# Mutating a minibinder against a SocA-like Panacea domain

A tyrosine on one of the target's helices marks the binding site, a patch of hydrophobic side chains bordered by arginines. The target is the antitoxin SocA-like Panacea domain-containing protein of Candidatus Avisuccinivibrio stercorigallinarum, and the binder is a 71-residue minibinder. All structures and binding outcomes here come from computation, and none has been measured.

Target sequence: MKAQDLAYAIIDYAQRQRRPVNNISLQHLLFCCALSNYAAREGRLIEDEAFEAWSHGPVIRNIYVEFAHCGARDISKRFDKVQLMPANITKTLNYWLQRGPWDLIDRTCIRNGAWDRSRDPYVRTIIPESYIQEDAQTYGI

Starting binder: MSEFEKLQELYIALAKAVFQEGSLTKEEIEKGLEYLEEKLEEISSDDPDLENFRLEFEYFKDFVEDEFEEQ

Co-folded model of the target and the binder:
Amino acid sequence: MKAQDLAYAIIDYAQRQRRPVNNISLQHLLFCCALSNYAAREGRLIEDEAFEAWSHGPVIRNIYVEFAHCGARDISKRFDKVQLMPANITKTLNYWLQRGPWDLIDRTCIRNGAWDRSRDPYVRTIIPESYIQEDAQTYGI
Amino acid sequence: MSEFEKLQELYIALAKAVFQEGSLTKEEIEKGLEYLEEKLEEISSDDPDLENFRLEFEYFKDFVEDEFEEQ
Repeated sequence: MKAQDLAYAIIDYAQRQRRPVNNISLQHLLFCCALSNYAAREGRLIEDEAFEAWSHGPVIRNIYVEFAHCGARDISKRFDKVQLMPANITKTLNYWLQRGPWDLIDRTCIRNGAWDRSRDPYVRTIIPESYIQEDAQTYGI
Repeated sequence: MSEFEKLQELYIALAKAVFQEGSLTKEEIEKGLEYLEEKLEEISSDDPDLENFRLEFEYFKDFVEDEFEEQ
């Protein structure tokens, strides 16, 4: 899927579940979805953009930029149509939308996981897809 | 409006200037960041949204650092 299509589908799904998300939660949910696709042996979920290792978590830069004007508030954008999500992604969202933001961060920023292995104090490095696959295979989701 | 709510509004205005308008210079953005960081350290609140805001501010600092770093 394209990163933007998945982001819009996640935001819409969360709103329909009455669990709206802010920009930071969206970034962590995107990463959990990418992990889930590798754990389900479906391969790379987000085809057109990479995750970067920022100081406090994995980020897709263009998605962050699009919603940064919301600050820490829940994203209120509404969508007429969104792309269909695979069933394993919907299942993952059902689980993680019921969790607090710290549970998301605990999983996405797990020690020796893809984010932790990629982070650098000076550079927002690209998280290699192989690291995300290894993370999902080692720690589950 | 509380001090925390005022800072949230100031942050949103700064973020809009950076991401949507492009209306501020590097120096103005850096001064805005410095001000917000100083004020955030002064706030003492039990509001659970304060920690979410602190985290959002860290993400914003990461972005600005990358955008204005000279190479």

That tyrosine, Y64, meets binder helices 1 and 3. Helix 1 also lies along target V65, A68, H69 and R73, while helix 3 covers target I24, W54 and H56 and pairs acidic residues with R61 and R124. Each round mutates the template, meaning the best design so far, and is judged against it. Mutations always refer to the binder.

## Round 1: D62V

Binder D62, in helix 3, rests against target W54 and hydrogen bonds to the side chain and backbone of S55. With valine, the modelled interaction gets much weaker. No reliable binding pose emerges, probably because valine's side chain cannot form those hydrogen bonds.

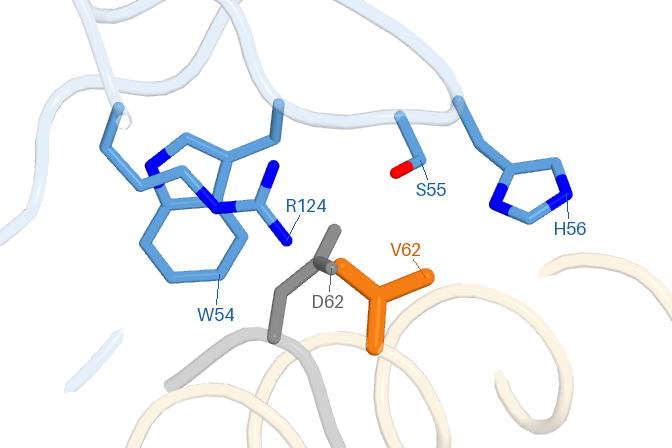
D62V near target W54, S55 and R124, with the old side chain gray, the new one orange and target residues blue. Only one of the repeated predictions is pictured each time, with dashes for its possible hydrogen bonds; the text follows the consensus of the predictions, so the two can differ.

## Round 2: I12V/Y59L/D66E

Binder I12, in helix 1, touches target R73. In helix 3, Y59 contacts target I24, W54, H56, V59 and Y64, and D66 forms salt bridges with target R61 and R124. The modelled interface deteriorates sharply, leaving the binder's placement uncertain. Altered packing or salt-bridge geometry could be responsible, but this round cannot separate the mutations.

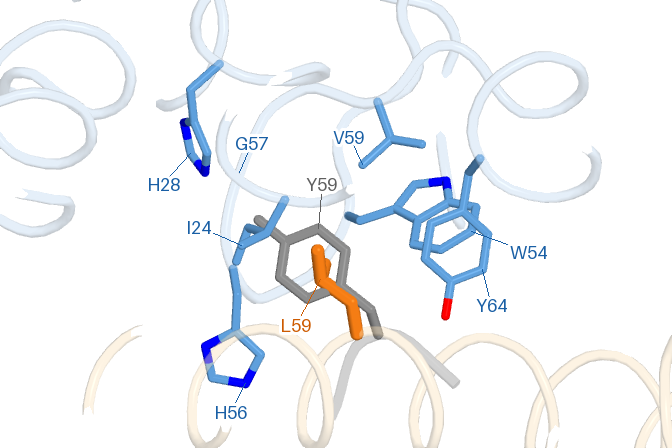
Y59L among target I24, H28, W54, H56, V59 and Y64.

## Round 3: Y59M

Besides its packing, binder Y59 hydrogen bonds to target H28 and the H56 backbone. Methionine makes the modelled interaction stronger, and Y59M enters the template. M59 keeps contact with target I24, W54 and Y64, although the tyrosine's hydrogen bonds disappear, as does one from binder E56 to target Y64. A flexible, nonpolar chain may fit this hydrophobic patch well enough to outweigh those losses.

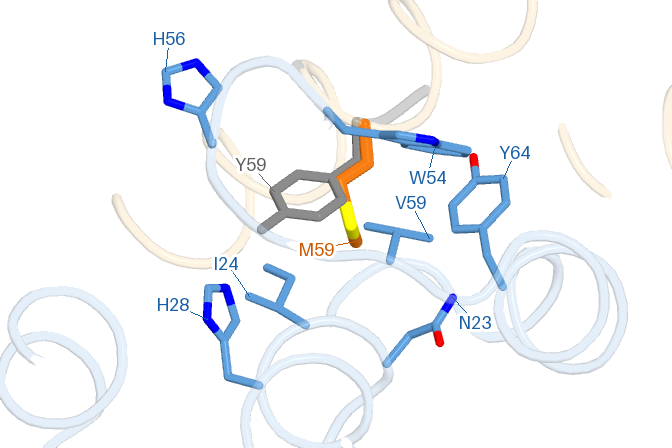
Y59M among target I24, H28, W54, H56 and Y64.

## Round 4: E65H

On helix 3, binder E65 forms a salt bridge with target R124. The modelled interaction becomes far weaker with histidine, which finds no lasting partner on the target. Removing negative charge near an arginine is a plausible cause.

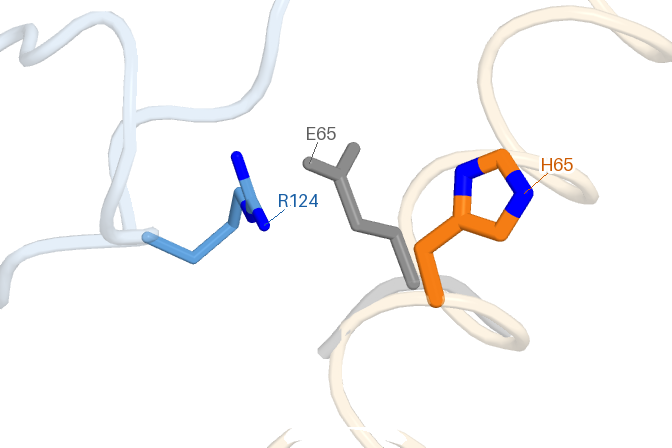
E65H beside target R124.

## Round 5: A15G

Binder A15, in helix 1, only grazes target A68 and H69. With glycine, the modelled interface deteriorates severely and no dependable pose remains. Such light contacts do not explain the result, though glycine may destabilize the helix.

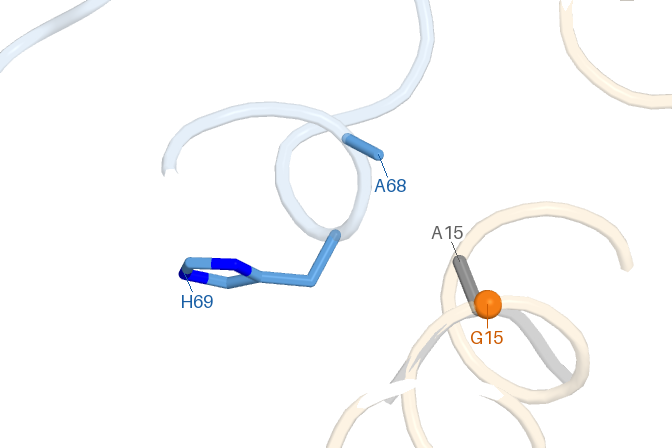
A15G beside target A68 and H69.

## Round 6: F60Y

Binder F60, in helix 3, has a backbone hydrogen bond with target Y64. Adding a hydroxyl to its ring makes the modelled interaction much weaker, and the binder cannot be placed reliably. A backbone bond does not account for this; the larger, more polar side chain may be hard to accommodate.

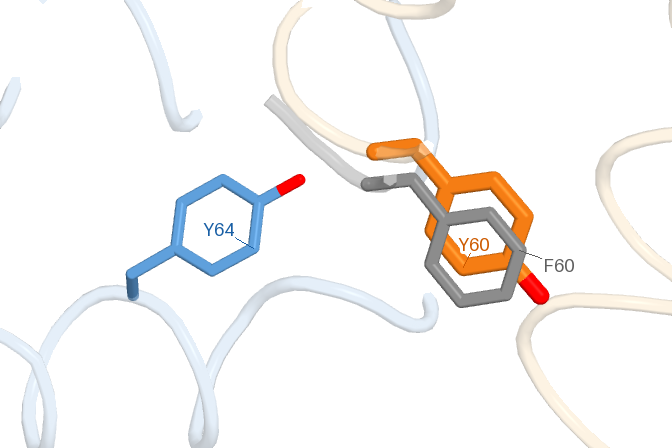
F60Y next to target Y64.

## Round 7: D62F

In the current template, binder D62 hydrogen bonds to target S55 and lies against W54 and R124. Phenylalanine causes a steep deterioration of the modelled interface, with no well-defined pose. Any packing the ring could offer apparently cannot replace a carboxylate's polar contacts.

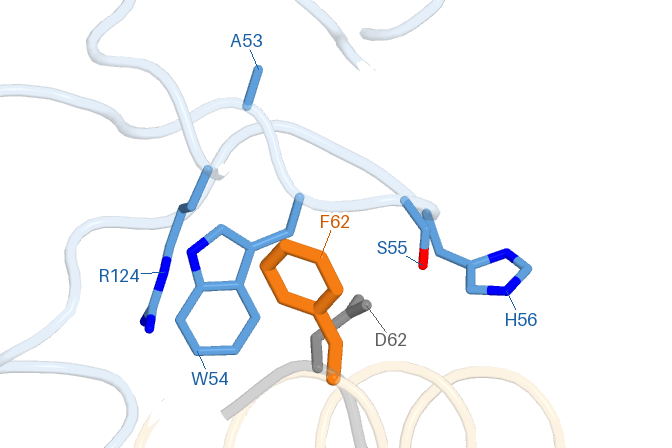
D62F near target W54, S55, H56 and R124.

## Round 8: E58R

Binder E58 leans on target H56 from helix 3. Reversing its charge leaves the modelled interaction far weaker and the pose unresolved. A cation is probably unwelcome at this arginine-bordered site.

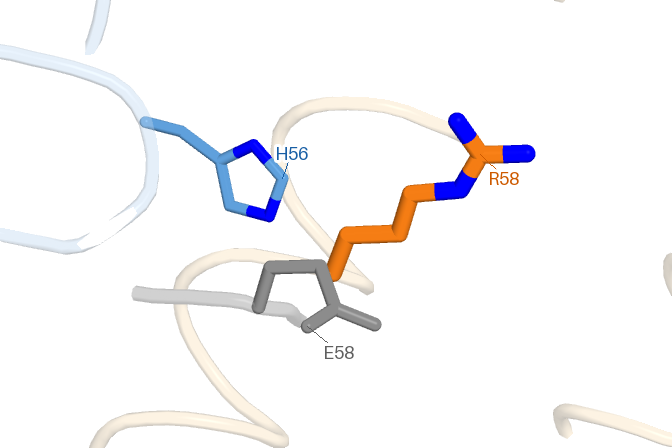
E58R beside target H56.

## Round 9: D66E

Binder D66, which bridges target R61 and R124, now changes alone. The modelled interface deteriorates greatly, and no trustworthy pose is found. Since the charge is preserved, the extra methylene likely disturbs the geometry. This mutation could by itself account for round 2.

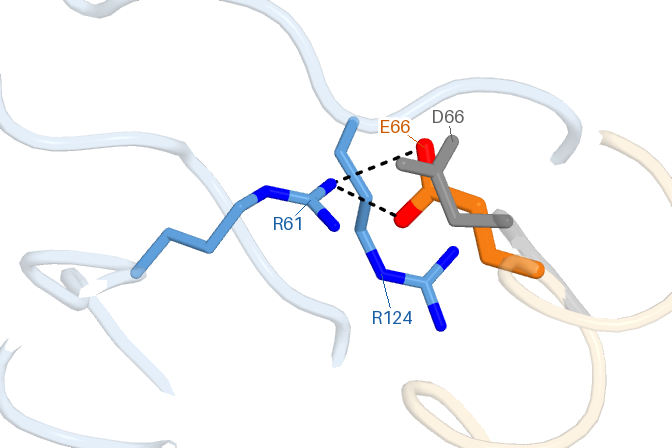
D66E with target R61 and R124.

## Round 10: F19Y

From helix 1, binder F19 nestles against target Y64, V65 and A68. Tyrosine makes the modelled interaction much weaker, without a settled binding mode. Burying a hydroxyl against this largely nonpolar surface is presumably costly.

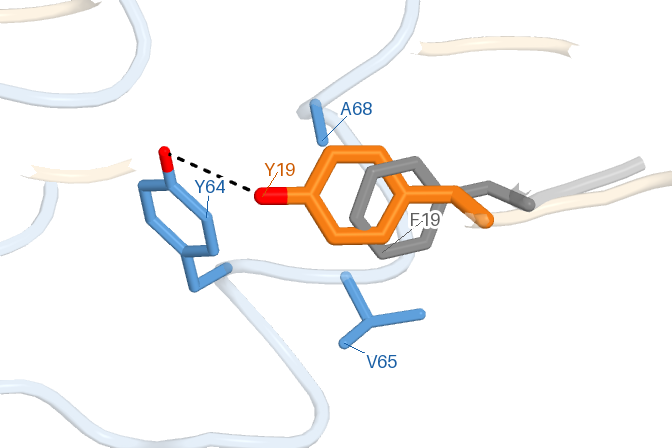
F19Y against target Y64, V65 and A68.

## Round 11: E56R

Binder E56, in helix 3, contacts target I24, G71 and A72. The modelled interface deteriorates heavily with arginine, and the pose becomes uncertain. The longer, positive side chain may crowd this spot or repel nearby target R73.

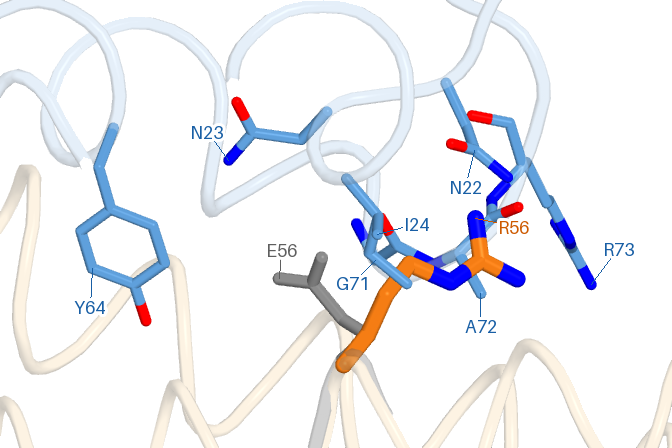
E56R laid onto the earlier design's pose, near target I24, Y64, G71, A72 and R73.

## Round 12: D66N

Binder D66, the partner of target R61 and R124, becomes a neutral amide of similar size. The modelled interaction gets far weaker and yields no convincing pose. Together with round 9, this suggests that both charge and length matter here.

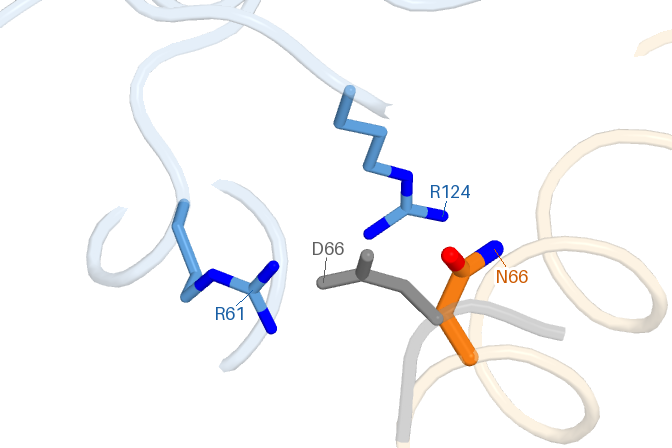
D66N with target R61 and R124.

## Round 13: N52M

Binder N52, in helix 3, makes only glancing contact with target N22, I24, A72 and P101. The modelled interface improves, and N52M joins Y59M in the template. M52 sits against target I24, P101 and W102, while binder L55 leaves I24 and binder D66 adds packing with R61. The gain likely comes from covering hydrophobic surface that asparagine hardly uses.

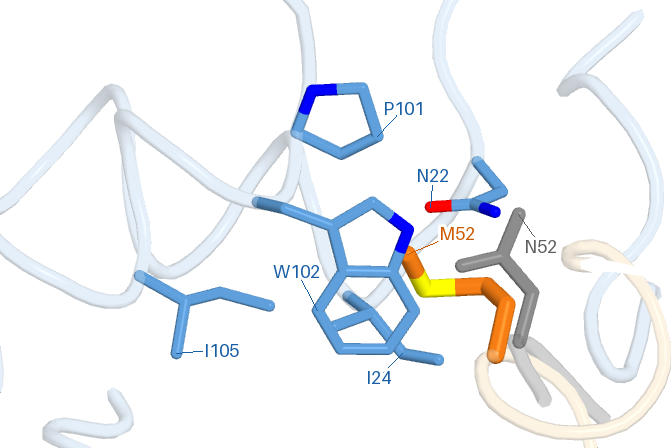
N52M among target N22, I24, P101, W102 and I105.

## Round 14: M59F/F63M/E65D

Along helix 3, binder M59 touches target I24, W54 and Y64, binder F63 touches target W54, Y64 and V65, and binder E65 pairs with target R124. The combination makes the modelled interaction much weaker. The new residues keep those partners, with F59 adding target H56 and V59 and M63 adding target R61. However, binder F19 loses target Y64 and V65, and binder D62 loses a salt bridge to R124. These indirect losses may explain the decline, which cannot be assigned to one mutation.

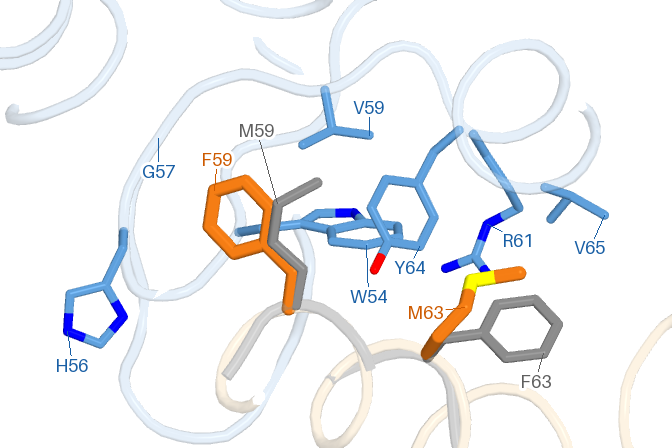
M59F/F63M near target W54, H56, V59, R61, Y64 and V65.

## Round 15: F53Y

Binder F53, in helix 3, rests on target A72. With tyrosine, the modelled interface deteriorates sharply. Y53 still touches A72, but binder F19 and M59 both lose target Y64, and binder E56 loses target G71. The hydroxyl may shift the binder, at a cost that new contacts with target H56 and I105 do not repay.

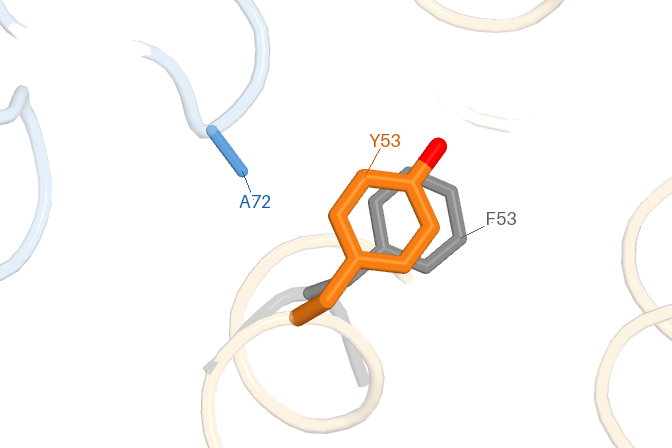
F53Y beside target A72.

## Round 16: E5D/E58D/F60W

Binder E5, in helix 1, brushes target R73; binder E58 touches target H56, and binder F60 has its backbone bond with Y64. The modelled interaction becomes far weaker. D5 stays marginal, D58 hydrogen bonds to H56, and W60 presses on Y64, while binder F19 loses target Y64 and V65 and binder M59 loses Y64. The bulky indole may displace its neighbors, though its effect is not isolated.

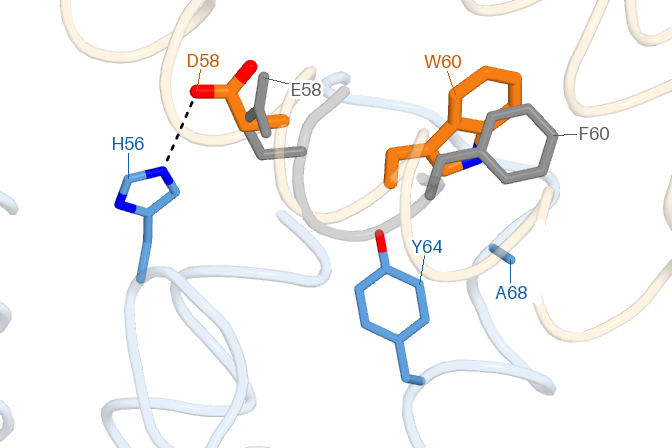
E58D/F60W near target H56, Y64 and A68.

## Round 17: Q8E/F60M/D62E

Binder Q8, in helix 1, scarcely reaches target R73. Binder F60 has its backbone bond with target Y64, and binder D62 engages target W54, S55 and R124. The modelled interaction gets stronger, so all three mutations enter the template.

E8 forms a salt bridge with R73, M60 only skims Y64, and E62 retains the aspartate's hydrogen bonds and salt bridge. Binder A15 settles against target H69, while binder E65 loses its bridge to R124, suggesting that this particular pairing is dispensable here. A close approach of like charges, binder D66 and target E52, also disappears. Better charge matching is a plausible reason for the gain, but no single mutation can be credited.

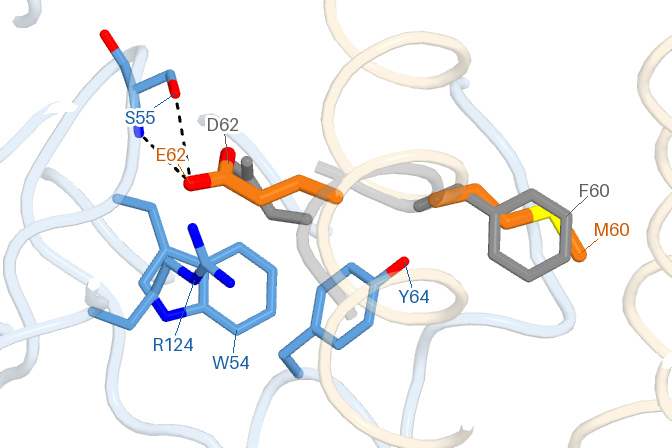
F60M/D62E near target W54, S55, Y64 and R124.

## Round 18: E51K/M59F/D66E

In helix 3, binder E51 touches target W102, binder M59 touches target I24, W54 and Y64, and binder D66 bridges target R61 and R124. The modelled interface deteriorates, and the template stands. K51 keeps W102, and F59 adds target H56 and V59. E66 holds its bridges but approaches the negatively charged target E52, and binder E67 loses its bridge to R61. These charge effects would fit round 9, although the other mutations may contribute.

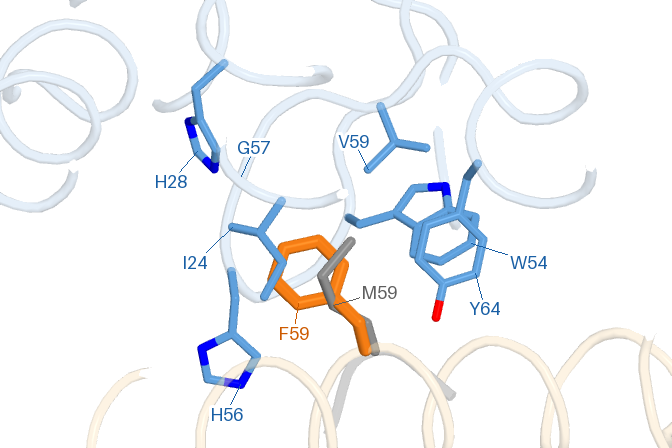
M59F among target I24, W54, H56, V59 and Y64.

## The final design and what the target favors

The best design is the template from round 17, carrying Q8E/N52M/Y59M/F60M/D62E. Its interface is predicted with confidence, and its modelled interaction is much stronger than that of the starting binder.

Final binder: MSEFEKLEELYIALAKAVFQEGSLTKEEIEKGLEYLEEKLEEISSDDPDLEMFRLEFEMMKEFVEDEFEEQ

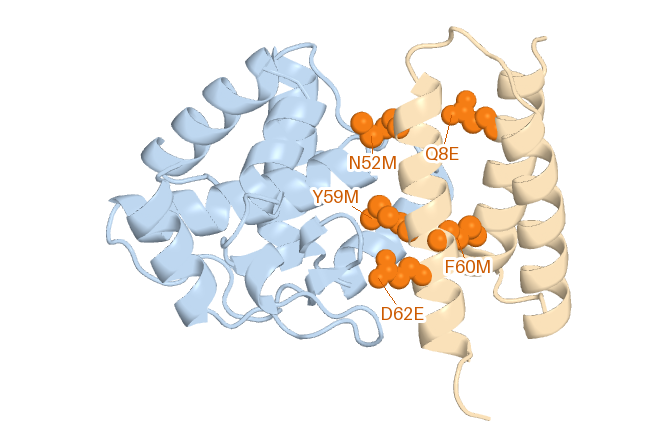
The final complex, with the target pale blue, the binder pale orange and side chains that differ from the start as orange spheres.

The predictions favor a nonpolar center, with binder F19, M59 and F63 gathered around target Y64, and the latter two also covering W54. They prefer methionine to tyrosine at binder position 59, and methionine to asparagine at 52, which faces target I24, P101 and W102. Phenylalanine at 53 and alanine at 15 suit target A72 and H69, respectively.

Around this center, the predictions favor acidic binder residues: aspartate specifically at 66 for target R61 and R124, aspartate or glutamate at 62 for target S55 and R124, and retained glutamates at 56, 58 and 65. Binder E8, facing target R73, is supported only in combination with M60 and E62.

The predictions disfavor added hydroxyls on binder F19, F53 or F60, glycine at 15, hydrophobic residues at 62, histidine at 65 and arginine at 56 or 58. They also disfavor variants that gain contacts elsewhere while pulling binder F19 away from target Y64.